The target is the major pollen allergen Bet v 1-D/H.

Target sequence: MVAGVLTQEFTSTVSVDRLWKAGVDDAHNLLPTLLPHIISSIEVLQGSGGPGTLKKFTFTNAETDYKHLTDRVDVYDAPNHIFKHSVIEGGLIGTKLKSYGFEVKVEAAEGGCLIKMKVEYDSIDGGFPTEEEAEKIIGEVVGMTKAVEGHLLANPGAYN

Starting binder sequence: PTVEEHLEKMLAEFAELAREVEREAERVRRSGNPSPEEKRELRRAIMNLKIASLSLSAVLASS

The two are predicted to dock like this:
């Protein structure tokens, strides 16, 4: 069993509240509109956003290694702005990883917020992920969050 | 800041990231046998540029 952790953080001038609303609470509606060339849909299969909520991501084209994945909310801590979720089916599960999941924590900072992102994973064998593949995994979630940030910066009235 | 000001900053960041990719790629090319660190630096620069492009795509989609 191989376990690994990847982290990345960055600051933003967007408030914690706006980033949380757009990037966590409404992301399943927002992301397909922002990144239609990557994400075709995010369908809530069950739940209303708390732990146990299931969401199915369907991807637009073959640029990804997989067509869909099912995501489960593990932690939804709105007061502390901590959101954890895991891929339970599809994606890299069963082919490359035994498990993988994500955490975002949004902290207030002078002038906006600090976004802390983490990926945790357990490999099927010791060869995956390579350094390049690991950076791709965390880069994709960072990219989605940066897309949300870009939308919020371009639309000051959104998610107030 | 205004929407225009944010867009100008995003474009400036994108341009700087593109220049960083060029610098790192040139370093790797001149090396002939690049070190693991040189390869990592190039991959990092490319990923940062890709992330910046997603931000710009989102602004376009929001328009």
């Amino acid at each position: 069993m191989v376990a690994g952790v990847l982290t990345q953080e960055f600051t933003s001038t967007v408030s914690v509240d706006r980033l949380w609303k757009a990037g966590v609470d409404d992301a399943h509606n927002l992301l397909p509109t922002l990144l239609p060339h990557i994400i075709s849909s995010i369908e809530v299969l069950q739940g209303s956003g708390g732990p146990g909520t299931l969401k199915k991501f369907t991807f637009t084209n073959a640029e990804t290694d997989y067509k869909h994945l099912t995501d489960r909310v593990d932690v939804y801590d709105a007061p502390n702005h901590i959101f954890k979720h895991s891929v339970i089916e599809g994606g890299l599960i069963g082919t490359k990883l035994k498990s993988y999941g994500f955490e975002v924590k949004v902290e207030a900072a002078e002038g906006g917020c600090l976004i802390k992102m983490k990926v945790e994973y357990d490999s099927i064998d010791g060869g995956f992920p390579t350094e390049e593949e690991a950076e791709k995994i965390i880069g994709e979630v960072v990219g989605m969050t940066k897309a949300v940030e870009g939308h919020l910066l371009a639309n000051p009235g959104a998610y107030n | 800041p205004t929407v225009e000001e944010h867009l100008e900053k995003m474009l400036a960041e994108f341009a700087e990231l593109a220049r960083e990719v060029e610098r790192e790629a040139e370093r790797v090319r001149r090396s002939g046998n690049p070190s693991p660190e040189e390869k990592r630096e190039l991959r990092r620069a490319i990923m940062n540029l890709k992330i910046a492009s997603l931000s710009l795509s989102a602004v376009l989609a929001s328009s």

Nothing here is measured; all structures and outcomes are predicted.

## Variant 1: V3F, V59Q

As far as binding the target goes, V3F with V59Q is predicted to be detrimental. In the starting design, binder Val3 (helix 1) rests against target Ala154 and Pro156, and binder Val59 (helix 2) against target Gly150 and Ala154. The variant cannot be placed reliably, perhaps because a larger side chain crowds this patch. The starting design remains the parent.

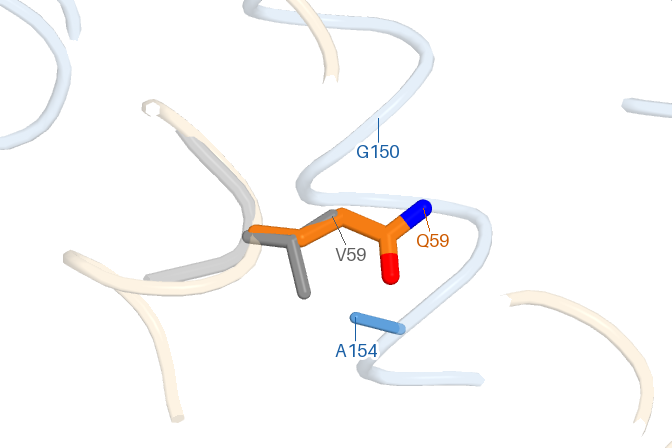
V59Q is shown with target Gly150 and Ala154, with the old side chain gray, the new one orange and target residues blue. The close-ups each come from a single predicted structure, whose polar contacts are dashed; the text follows the consensus of the predictions, so the two can differ.

## Variant 2: H6A, S55K

Binding-wise, the H6A/S55K variant is predicted to be greatly improved. Binder Ser55 hydrogen-bonds to the backbone of target Lys146, whereas Lys55 lies along target Lys146 and Gly150 and forms a salt bridge with Glu149. Binder position 6 still touches target Leu153, while binder Met47 loses target Gly139. The new charge pair plausibly helps, although neither substitution is tested alone. Both are carried forward.

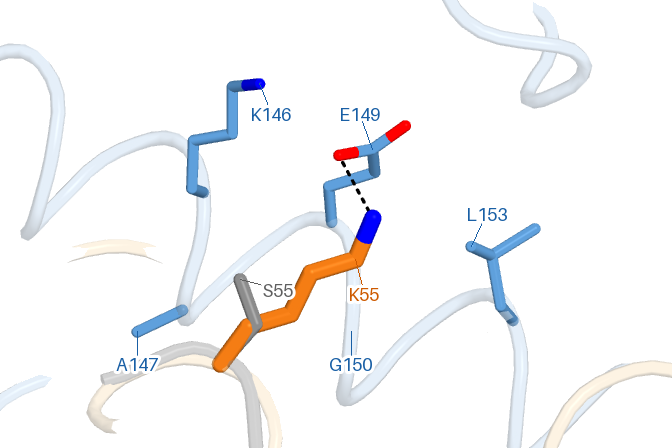
S55K is shown with target Lys146, Glu149 and Gly150.

## Variant 3: L54I, A58S

In the L54I/A58S variant, the modelled bond with the target is much weaker than in the parent. Binder Leu54 reaches target Leu35, Ile38 and Gly143; isoleucine meets only Gly143 and Ala147. Binder Ser58 gains backbone hydrogen bonds to target Ala147 and His151 but loses alanine's contact with Leu34. These bonds apparently cannot replace the lost hydrophobic packing, and the parent stands.

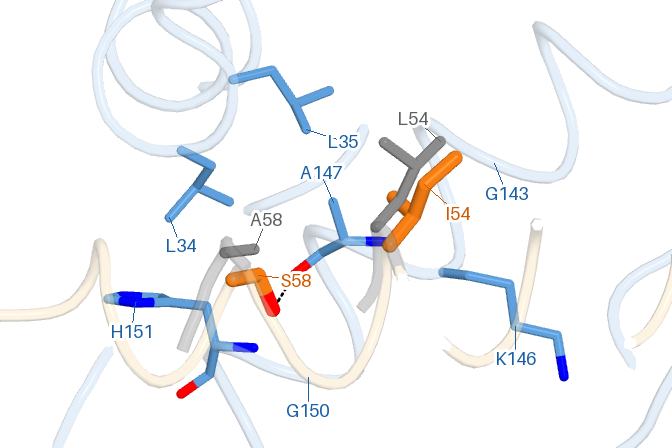
L54I and A58S are shown with target Leu34, Leu35, Gly143, Ala147 and His151.

## Variant 4: R40W, L54G

The binder with R40W and L54G is a much weaker predicted hit than the parent, and is dropped. No dependable binding position emerges. Tryptophan cannot reproduce the salt bridge from binder Arg40 to target Glu131, and glycine removes the side chain that meets target Leu35 and Ile38. Either loss could be responsible.

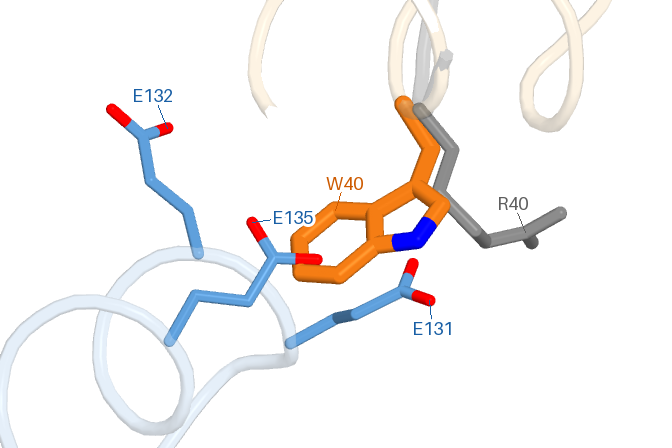
R40W is overlaid on the parent's pose beside target Glu131, Glu132 and Glu135.

## Variant 5: R44K, I51D

For target binding, R44K with I51D is predicted to be strongly detrimental. Binder Lys44 loses arginine's salt bridge to target Glu135. Binder Ile51 covers target Val142, Gly143 and Lys146, of which aspartate retains only Lys146. A carboxylate is probably costly on this largely nonpolar surface, where it must shed water. The parent is retained.

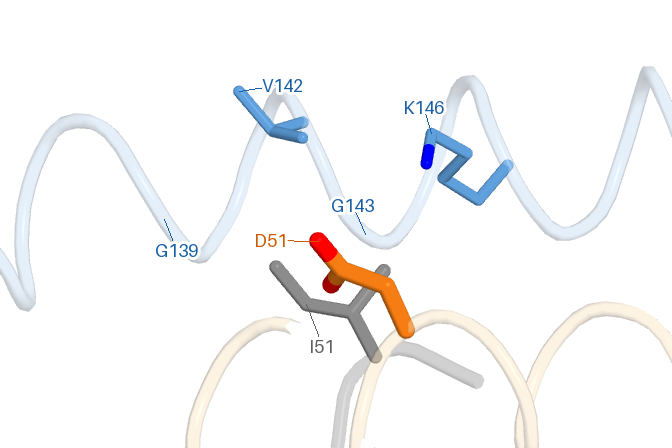
I51D is shown with target Gly139, Val142, Gly143 and Lys146.

## Variant 6: A6T, R44K

In predicted binding, the A6T/R44K variant is essentially unchanged, and it is not adopted. Binder Thr6 touches target Leu153 as alanine does, and binder Met10 and Met47 pick up target Gly150 and Gly139, respectively. The salt bridge from binder position 44 disappears again, this time without a net penalty, which points to I51D as the main liability in variant 5.

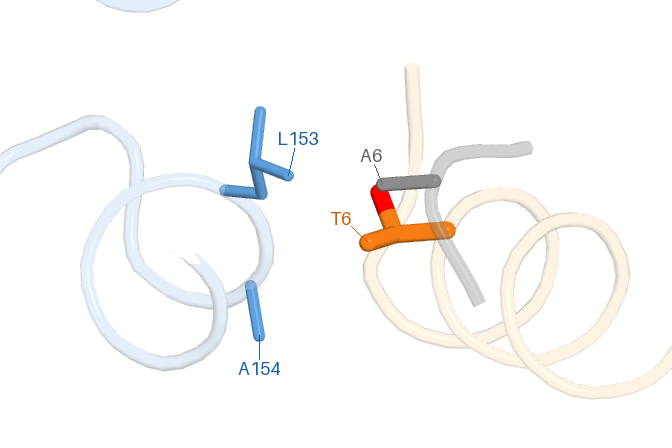
A6T is shown with target Leu153 and Ala154.

## Variant 7: K50R, V59A

In the K50R/V59A variant, the computed bond with the target is stronger than in the parent. Binder Lys50 has no consistent partner, whereas Arg50 forms a salt bridge with target Glu63. Binder Ala59 keeps target Gly150 but gives up Ala154. The added charge pair or the reduced bulk may outweigh losses elsewhere, including the bridge from binder Arg43 to target Glu131. This variant becomes the parent.

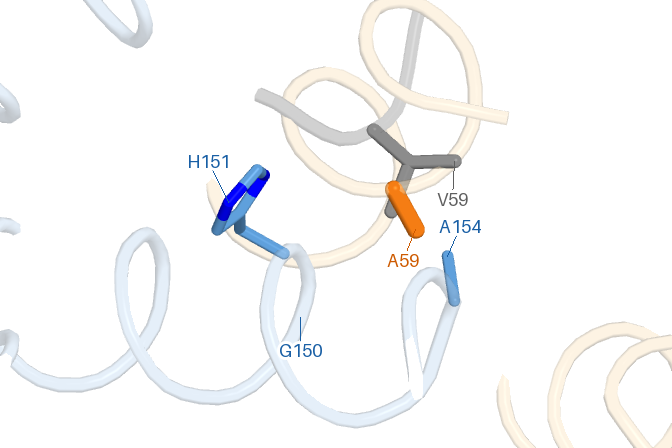
V59A is shown with target Gly150, His151 and Ala154.

## Variant 8: V3I, R43N

The binder with V3I and R43N is predicted to be a far weaker hit than the parent, which stays. Binder Ile3 preserves valine's contacts with target Ala154 and Pro156. Binder Arg43 leans on target Glu132, which asparagine only grazes. Losing a long, positive side chain beside an acidic patch is the likelier cause, though V3I may contribute.

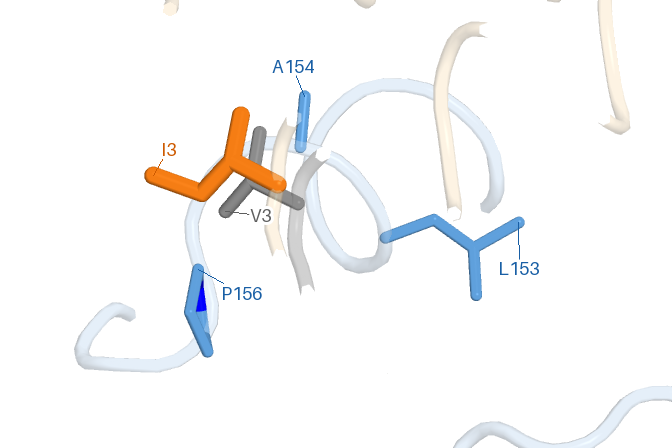
V3I is shown with target Leu153, Ala154 and Pro156.

## Variant 9: A6M, R40Q

As far as binding goes, A6M with R40Q is expected to be highly detrimental, and the pair is discarded. The variant's placement is too uncertain to assign contacts. Glutamine lacks the charge that pairs binder Arg40 with target Glu131, while methionine adds bulk where binder Ala6 lightly brushes target Leu153.

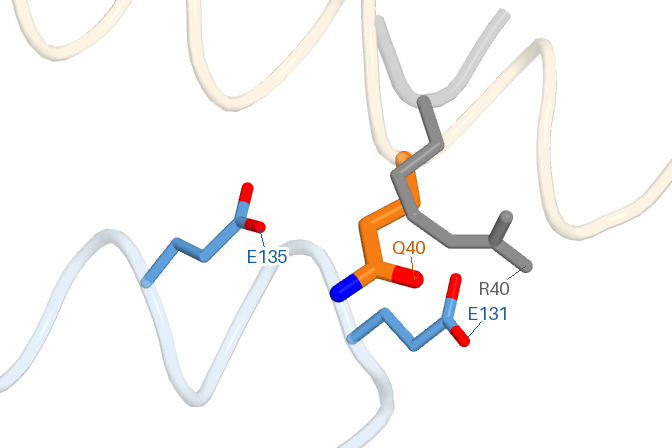
R40Q is shown with target Glu131 and Glu135.

## Variant 10: A6F, R43H

Binding-wise, the A6F/R43H variant is modelled as severely impaired, so the parent stays. Again, no reliable arrangement results. Phenylalanine may be too large beside target Leu153. Histidine, shorter and mostly uncharged, may also be a poor replacement for binder Arg43 against target Glu132.

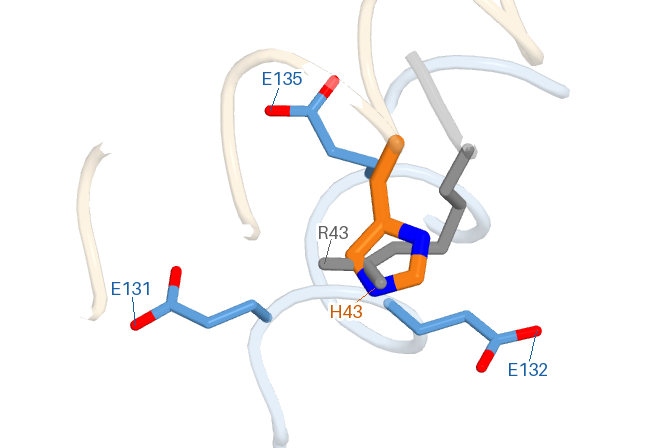
R43H is shown with target Glu131, Glu132 and Glu135.

## Variant 11: M10Q, R44Y

In the M10Q/R44Y variant, predicted binding is far weaker than in the parent, and neither substitution is kept. The parent's Met10 contacts target Leu153 and its Arg44 pairs with target Glu135; the variant's contacts cannot be established. Since variant 6 tolerates losing that bridge, likelier causes are tyrosine's bulk, its lack of charge, or glutamine's polarity.

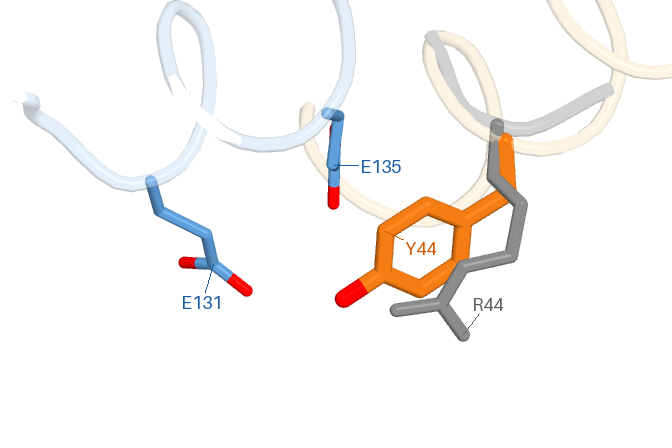
R44Y is overlaid on the parent's pose beside target Glu131 and Glu135.

## Variant 12: A6I, R50I

The binder with A6I and R50I is a much weaker computed hit than the parent, and is set aside. Binder Ile6 meets target Leu153 more fully than alanine does, but binder Ile50 loses the bridge to target Glu63 and finds no replacement. That lost charge may matter, even though binder Arg43 regains target Glu131; an effect of A6I cannot be excluded.

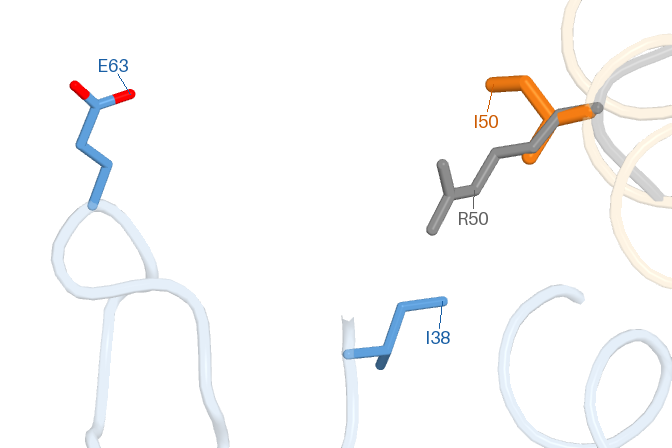
R50I is shown with target Ile38 and Glu63.

## Variant 13: K55R, A58I

For target binding, K55R with A58I is predicted to be strongly detrimental. Binder Arg55 retains lysine's bridge to target Glu149. Binder Ile58 keeps target Ala147 but exchanges Leu34 for His151, against which binder Ser62 no longer sits snugly. Crowding by the branched isoleucine is a reasonable, unproven explanation. The parent is retained.

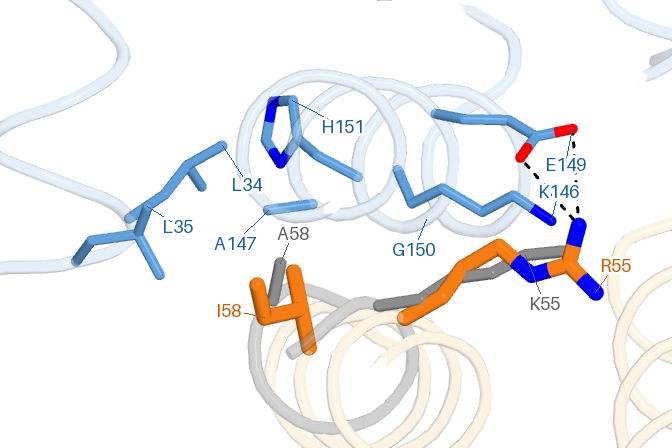
K55R and A58I are shown with target Leu34, Lys146, Ala147, Glu149 and His151.

## Variant 14: I46R, S63Q

In modelled binding, the I46R/S63Q variant is improved. The binder's terminal Ser63 only skims target Ala154 and Asn155, whereas the longer glutamine hydrogen-bonds to the Ala154 backbone. Binder position 46 makes no persistent contact before or after, although binder Arg43 recovers its bridge to target Glu131. The hydrogen bond or the extra positive charge could help, and both substitutions are carried forward.

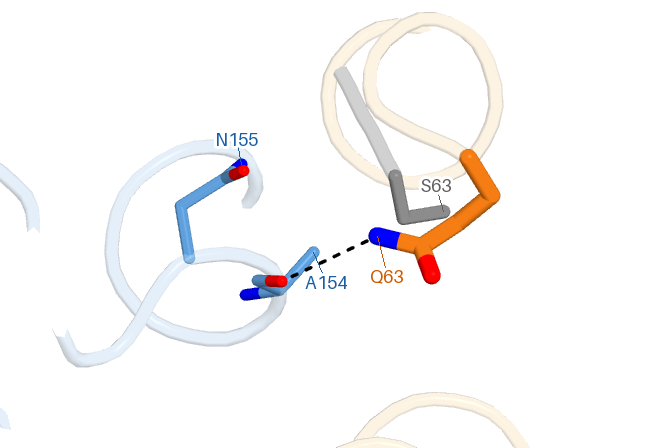
S63Q is shown with target Ala154 and Asn155.

## Variant 15: R50K, K55Q

In the R50K/K55Q variant, the predicted bond with the target is about as strong as in the parent. Binder Arg50 pairs with target Glu140 in this parent, and lysine loses that link. Binder Gln55 replaces the salt bridge to target Glu149 with a hydrogen bond, while removing a positive charge beside target Lys146. Reduced repulsion may offset the lost bridges. The parent stays.

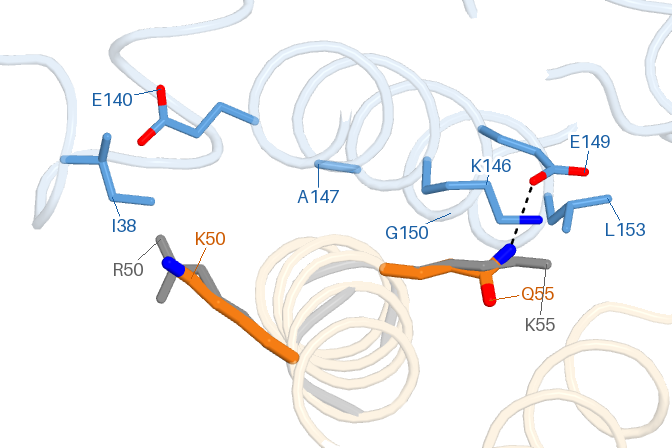
R50K and K55Q are shown with target Ile38, Glu140, Lys146 and Glu149.

## Variant 16: M47L, I51M

The binder with M47L and I51M is predicted to be a hit comparable to the parent, and is not adopted. Binder Leu47 firms up a marginal contact with target Glu135, and binder Met51 adds target Gly139 to isoleucine's partners. Meanwhile, binder Leu54 loses target Leu35 and Ile38, so gains and losses may cancel.

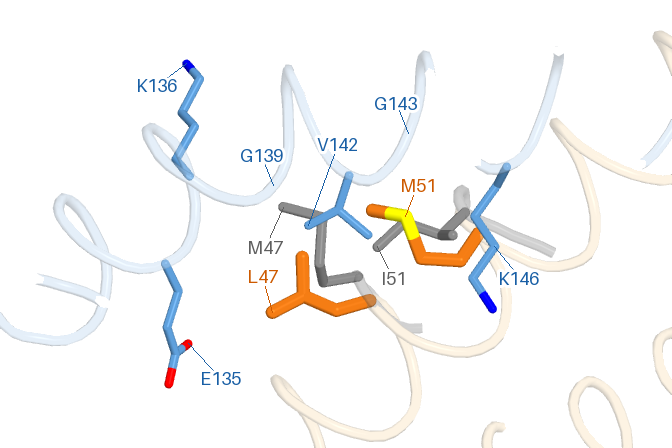
M47L and I51M are shown with target Glu135, Gly139, Val142, Gly143 and Lys146.

## Final design and target preferences

Variant 14 is the best design overall, combining H6A, I46R, K50R, S55K, V59A and S63Q. Its interface is confidently modelled, and its predicted binding is far better than that of the starting design.

Final binder sequence: PTVEEALEKMLAEFAELAREVEREAERVRRSGNPSPEEKRELRRARMNLRIASLKLSAALASQ

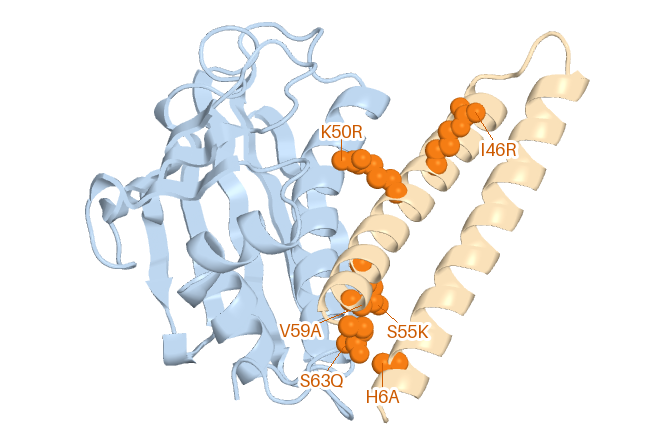
The final complex shows the target in pale blue and the binder in pale orange, with side chains that differ from the start as orange spheres.

The predictions favor a binder whose helix 2 presents a hydrophobic center flanked by charged residues, although the paired substitutions make each positional preference an inference. In the center, binder position 51 suits isoleucine or methionine against target Val142 and Gly143, position 54 suits leucine against target Leu35 and Ile38, and position 58 suits alanine against target Leu34 and Ala147.

On one flank, target Glu131, Glu132 and Glu135 favor arginine at binder positions 40 and 43 and either arginine or lysine at 44. Binder position 50 also suits a positive side chain. On the other flank, binder position 55 suits lysine or glutamine reaching target Glu149, followed by a small residue at 59 and hydrogen-bonding residues at 62 and 63. From helix 1, binder Val3, alanine or threonine at 6, and Met10 cover target Leu153, Ala154 and Pro156.

The predictions argue against removing positive charge near the acidic patch, placing aspartate in the hydrophobic center, shortening the reach of binder Leu54, or adding bulk at binder positions 3, 6, 58 and 59.